Side-chain swaps in an antibody against a Streptomyces winged-helix protein

The target is a winged-helix domain-containing protein from Streptomyces, possibly just one domain of it. The site spans a helical face, the adjoining loop and the strands near the C-terminus.

Target sequence: EPEPEPEPEPEPEVTPGAGGMRLIPDREEGMGVEVLTPDYRRIMEIVAKASGPVMAKDVALALGRENTPAKVEPVRGQLRKLSDRGWLTRTGSGRYLPR

The binder is an antibody Fv, with heavy (HC) and light (LC) chains each numbered sequentially. Residues without a chain label belong to the target.

Starting design: VH: QVQLVQSGAEVKKPGSSVKVSCKASGGTFSIPGLSWVRQAPGQGLEWMGGIIDIRGTTNYAQKFQGRVTITADESTSTAYMELSSLRSEDTAVYYCARKSESLFDGFGFAIWGQGTMVTVSS VL: DIQMTQSPSTLSASVGDRVTITCRASQSIEGDLAWYQQKPGKAPKLLIYKASTLQSGVPSRFSGSGSGTEFTLTISSLQPDDFATYYCQQQYDYPFTFGGGTKVEIK

Backbone model:
């Protein structure tokens, strides 16, 4: 019998300029990207501009990062959090698209 | 409003190649977001591949991997699809298509070229 | 590849009928499905994206529903302009596969 995979620990919620709150709220109906921090809004824009699902390395390159594990992994973490919180969908092939 | 205009019909022999063009005009042209879809006579639609990001990254359906090359020339706002080693079953109308200009409308193909008939006869 | 299965392949109907076309995915595609209408000799026309969102300019008699693996396109009251072939397409992961099509014919 499979057990559910453990949920990643949620990030603290963040309002602009405020510490101690979650950076990415769970997405609710009617909620737009304006509730996200500028860094996460930029990631959402990059994913939305693509013509299909994209990989973490594609997003990292679009952010101006080198395509190395050290530079890509923080972006992958951000994409996973956005996916876990309902902003993006992560496909079985490890690609991301807007929810 | 973007319009996609494709090159004219072609008749080809088996074993040859064809290169179909798709020129965009009348709006903001974006090379990312352009896909190629074909339709054999009396048959359904088949996605072949597309250019998926601003870096020119392509994705091809496995069936066409190794035979299809999709490219774009930003300076002329024109995309190309080249299919090699043609067979009679490649006889089809070939369409270029792209998602809407709205960033958050998903990936539905809102804009289509008029289609290019490619006939492969033995 | 994600296989998309449409049913029925052909449907005969009269003007005014409620028409329902079904599309099933071989794995969950969440809500990433589009519906197209195609008339002979013409390019497909986008009707619905993200399973249920009506494309601008498409009549409100068209609606879409479903998520996961099962989706429907409904025409609430068939009009003469609606006799065409309809295709679903998943946009969840590459390749963006289409269903086999449903031809809606006049009875």

All structures and binding outcomes here are computed, with no experiment behind them. Each mutant is built on the incumbent, the best design so far, and compared with it.

The first mutant is HC Leu103→Met + LC Asp93→Leu. The leucine, in CDR-H3, packs on Ala48, and the aspartate, in CDR-L3, hydrogen-bonds to Ser93. Carrying both swaps, the binder is predicted to interact more weakly than the incumbent. No reliable pose emerges. Leucine cannot supply that hydrogen bond, but either swap could be responsible.

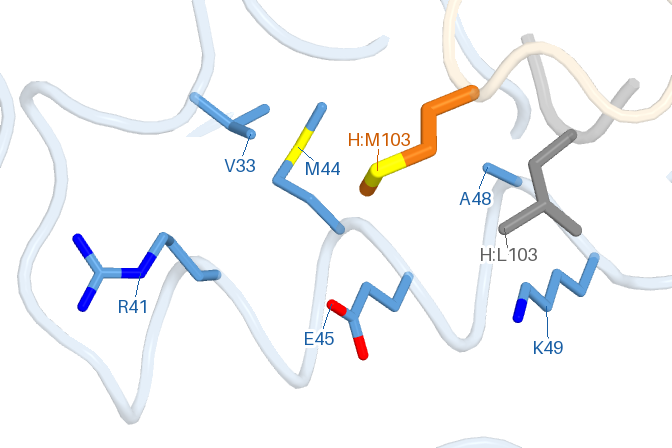
HC Leu103→Met near Glu45, Ala48 and Lys49, with the old side chain gray, the new one orange and target residues blue. Dashes in these pictures mark polar contacts in a single prediction; the text follows the consensus of the predictions, so the two can differ.

LC Tyr94→Arg replaces a CDR-L3 ring lying against Gly52, Pro53 and Arg95. The calculations indicate that this disfavors complex formation, and the binding geometry becomes uncertain. Arginine probably covers the loop less well, and it brings positive charge toward Arg95.

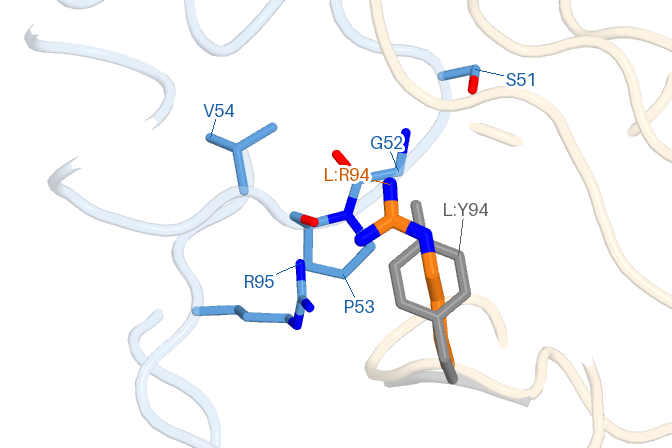
LC Tyr94→Arg, laid onto the earlier pose, with Gly52, Pro53 and Arg95.

LC Tyr94→Asp puts the opposite charge in place of that same ring. The predicted verdict is impairment, again without a dependable pose. Since both charges lose, the ring's flat packing surface is probably what matters.

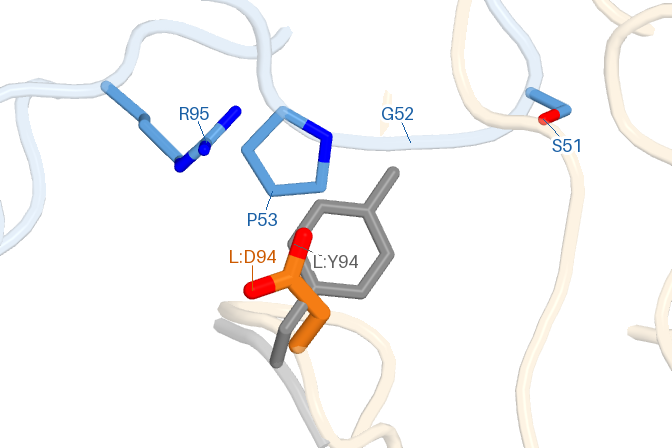
LC Tyr94→Asp, laid onto the earlier pose, with Gly52, Pro53 and Arg95.

HC Phe107→Ser changes a CDR-H3 residue that rests on Ser51, Gly52, Pro53, Leu97 and Pro98. Modelled binding worsens, and the complex cannot be placed with confidence. A small polar side chain likely leaves this mostly nonpolar patch uncovered.

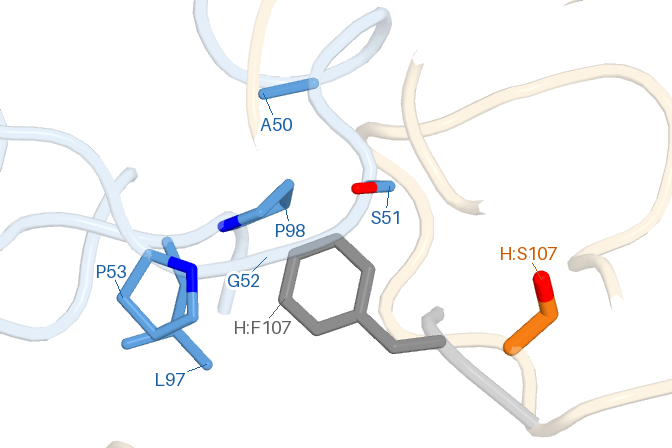
HC Phe107→Ser, laid onto the earlier pose, with Gly52, Pro53, Leu97 and Pro98.

LC Lys50→Asn shortens a CDR-L2 side chain that only grazes Arg99. This mutant is predicted to associate less readily than the incumbent. It has no trustworthy pose, and such a faint starting contact does little to explain the loss.

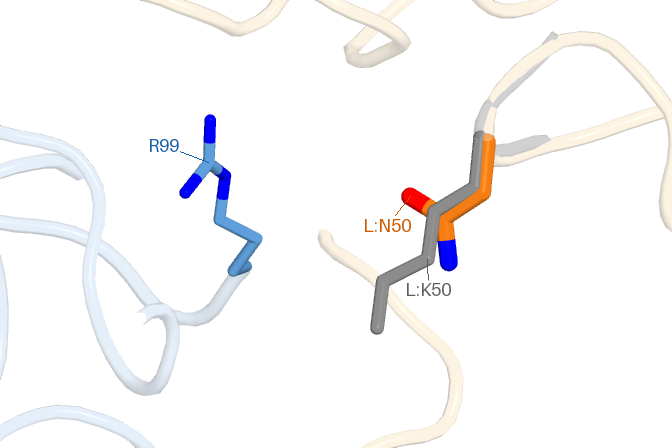
LC Lys50→Asn, laid onto the earlier pose, with Arg99.

LC Lys50→Ile puts a branched hydrocarbon in place of the same lysine by Arg99. The target is expected to find it a looser partner, and the pose is again unresolved. Both replacements lack lysine's reach and charge, so either property may count.

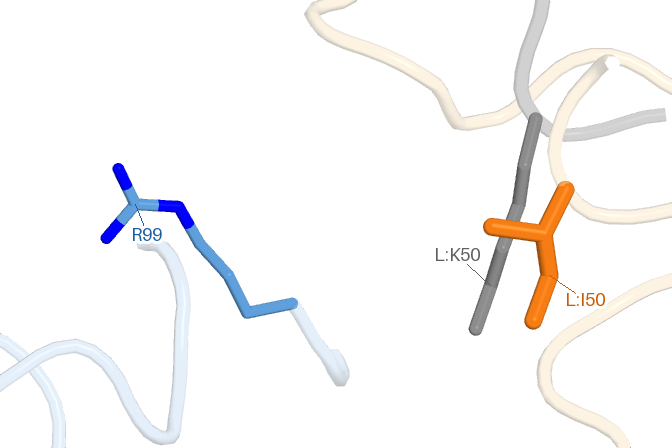
LC Lys50→Ile beside Arg99.

HC Phe107→His + LC Tyr92→Gln changes the ring over Pro53 and Leu97 along with a CDR-L3 tyrosine resting on Thr91. The predicted interaction roughly matches the incumbent's, so the starting design stays. HC His107 makes no lasting contact, LC Gln92 skims Pro53, Thr89, Thr91 and Leu97, and HC Phe104 gains packing on Pro98. That gain may offset the losses, though neither swap can be called harmless alone.

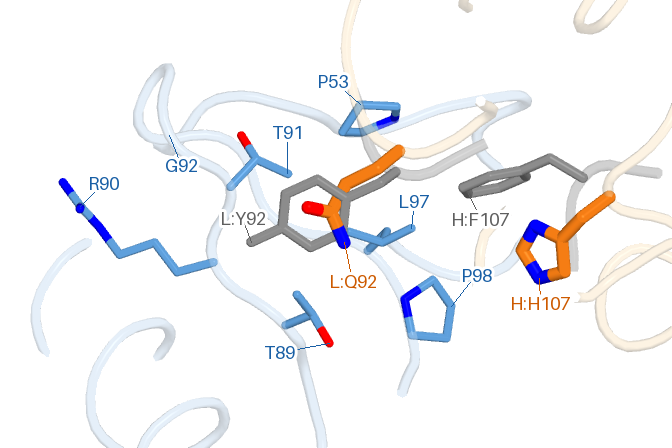
HC Phe107→His + LC Tyr92→Gln with Pro53, Thr89, Thr91, Leu97 and Pro98.

HC Thr57→Ile alters a CDR-H2 position with no persistent target contact. The calculations say it strongly favors complex formation, and this mutant becomes the incumbent. The isoleucine just brushes Asp58. Elsewhere, HC Leu103 gains packing on Glu45, while HC Ile52 loses its backbone-to-backbone hydrogen bond with Ser51. The direct contact seems too slight for so large a gain, so the binder may be seating differently.

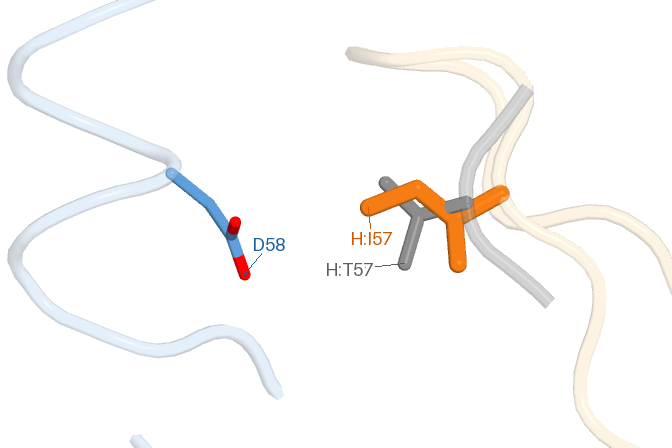
HC Thr57→Ile beside Asp58.

HC Phe107→Tyr adds a hydroxyl to the ring spanning the Ser51–Pro53 loop, Leu97 and Pro98. The predicted verdict is severe impairment, with no credible pose. The patch may have neither room nor a partner for the hydroxyl. A preference for a plain nonpolar ring would also fit serine's loss and histidine's lack of contact.

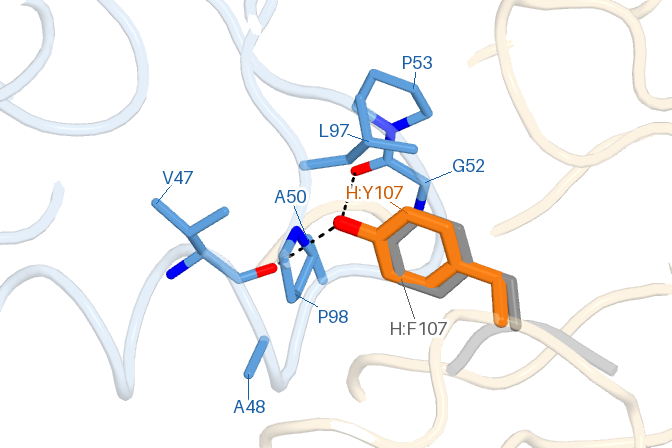
HC Phe107→Tyr with Ala50, Gly52, Pro53, Leu97 and Pro98.

LC Asp32→Arg reverses the charge of a CDR-L1 residue in light contact with Leu97 and Pro98. Modelled binding worsens. The arginine packs on Leu97 and hydrogen-bonds to the Pro98 backbone, and HC Lys99 gains a hydrogen bond to the Ala50 backbone. However, LC Lys50 loses its own bond to the Pro98 backbone, and HC Phe107 comes off Ser51 and Gly52. The long side chain seems to make its contacts at its neighbors' expense.

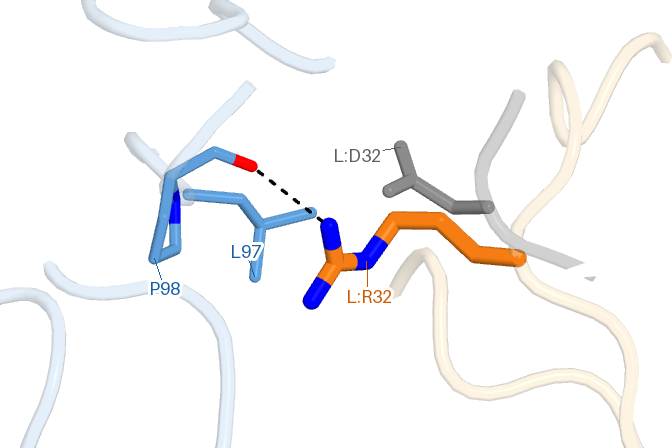
LC Asp32→Arg with Leu97 and Pro98.

LC Asp93→Gly removes a side chain that, in this incumbent, hydrogen-bonds to Ser93 and forms a salt bridge with Arg95. The mutant is predicted to associate far less readily, and no convincing pose is found. Losing those polar links is the likely cause, perhaps with added loop flexibility. The earlier leucine could not have made them either.

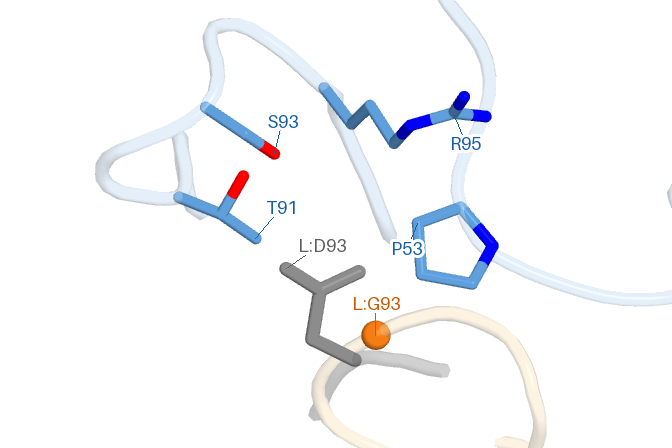
LC Asp93→Gly with Thr91, Ser93 and Arg95.

HC Asp53→Pro + LC Tyr92→Phe changes a CDR-H2 aspartate that hardly reaches Lys49 and a tyrosine now packed on Thr89 and Thr91. The target is expected to find this a tighter partner, and it takes over as incumbent, with HC Ile57 retained. HC Pro53 packs on Lys49 and Ala50, and LC Phe92 on Thr91 and Leu97. HC Asn59 gains a hydrogen bond to Arg95, and LC Asp93 now bonds to and packs on Thr91. Proline may steady the loop while removing a charge that started out near Asp58, and phenylalanine may suit Leu97 better, but the credit cannot be divided.

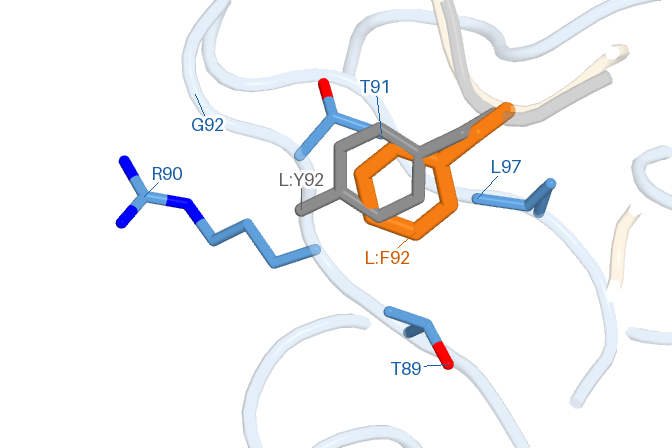
LC Tyr92→Phe with Thr89, Thr91 and Leu97.

LC Lys50→Glu replaces a lysine that now hydrogen-bonds to the Arg99 backbone. Carrying it, the binder has a far weaker predicted interaction and no well-defined pose. Like asparagine and isoleucine, glutamate probably cannot stand in for a long, positive donor reaching the backbone oxygens here, even with an arginine nearby.

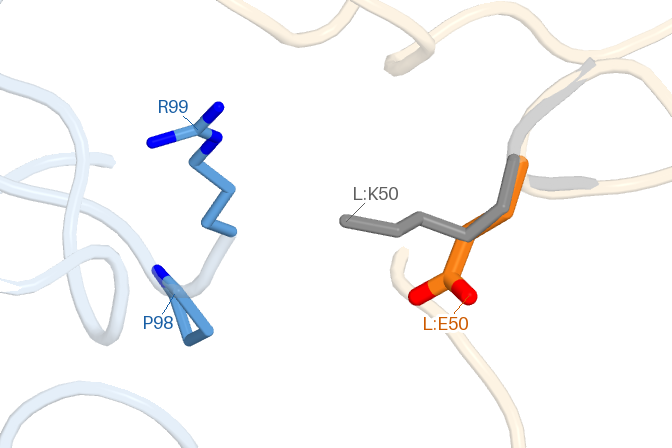
LC Lys50→Glu, laid onto the earlier pose, with Pro98 and Arg99.

HC Pro32→Tyr puts a large ring at a CDR-H1 position that keeps no regular contact with the target. The calculations indicate that this strongly disfavors the complex. The tyrosine only skims Lys49, while HC Arg55 loses its packing on Leu61 and HC Lys99 comes off Ser51. Proline may be holding a loop shape that its neighbors depend on, or tyrosine may simply crowd them.

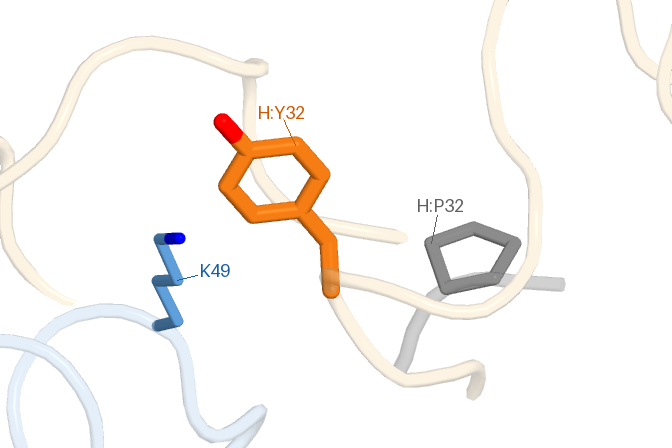
HC Pro32→Tyr beside Lys49.

LC Asp32→Asn neutralizes the aspartate at the edge of Leu97 and Pro98. The predicted verdict is improvement, and the swap is kept. Asparagine only grazes Leu97, so new contacts do not explain the gain. Taken with the arginine result, it suggests that a small, uncharged side chain sits most comfortably by this nonpolar patch.

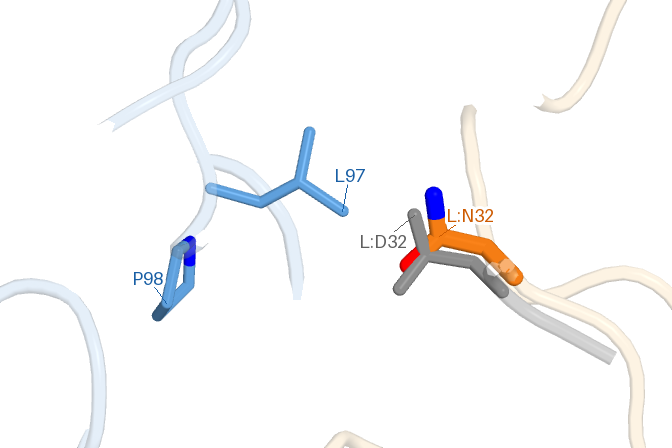
LC Asp32→Asn with Leu97 and Pro98.

That makes the overall best design HC Asp53→Pro + HC Thr57→Ile + LC Asp32→Asn + LC Tyr92→Phe. It is predicted to bind far better than the start, with a confidently modelled interface.

Final design: VH: QVQLVQSGAEVKKPGSSVKVSCKASGGTFSIPGLSWVRQAPGQGLEWMGGIIPIRGITNYAQKFQGRVTITADESTSTAYMELSSLRSEDTAVYYCARKSESLFDGFGFAIWGQGTMVTVSS VL: DIQMTQSPSTLSASVGDRVTITCRASQSIEGNLAWYQQKPGKAPKLLIYKASTLQSGVPSRFSGSGSGTEFTLTISSLQPDDFATYYCQQQFDYPFTFGGGTKVEIK

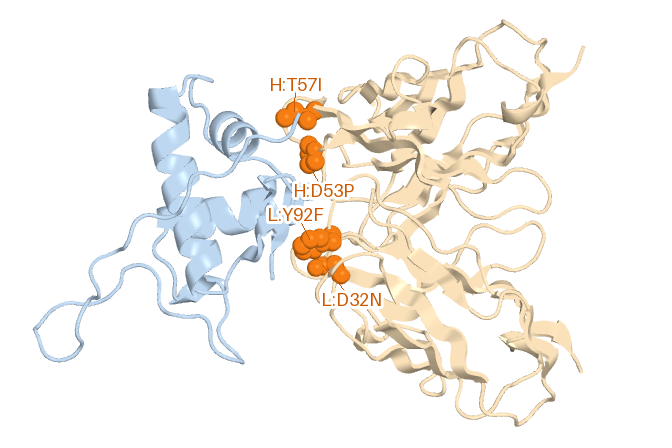
The whole final complex, with the target pale blue, the binder pale orange and side chains that differ from the start as orange spheres.

For this target, the predictions favor aromatic cover over Gly52 and Pro53, supplied by HC Phe107, LC Tyr94 and LC Phe96, with LC Phe92 on neighboring Thr91 and Leu97. The helical face takes nonpolar side chains: HC Leu103 and HC Phe104 around Glu45 and Ala48, HC Pro53 on Lys49 and Ala50, and HC Ile54 and HC Ile57 by Asp58. At the edges, they favor the polar links of LC Asp93 around Ser93, a lysine at LC 50 toward the C-terminal backbone, and a small neutral amide at LC 32.

The swaps they disfavor are charges at LC 94, serine or even tyrosine at HC 107, loss of the LC 93 side chain, each tested replacement of LC Lys50, and bulky residues at HC 32 or LC 32.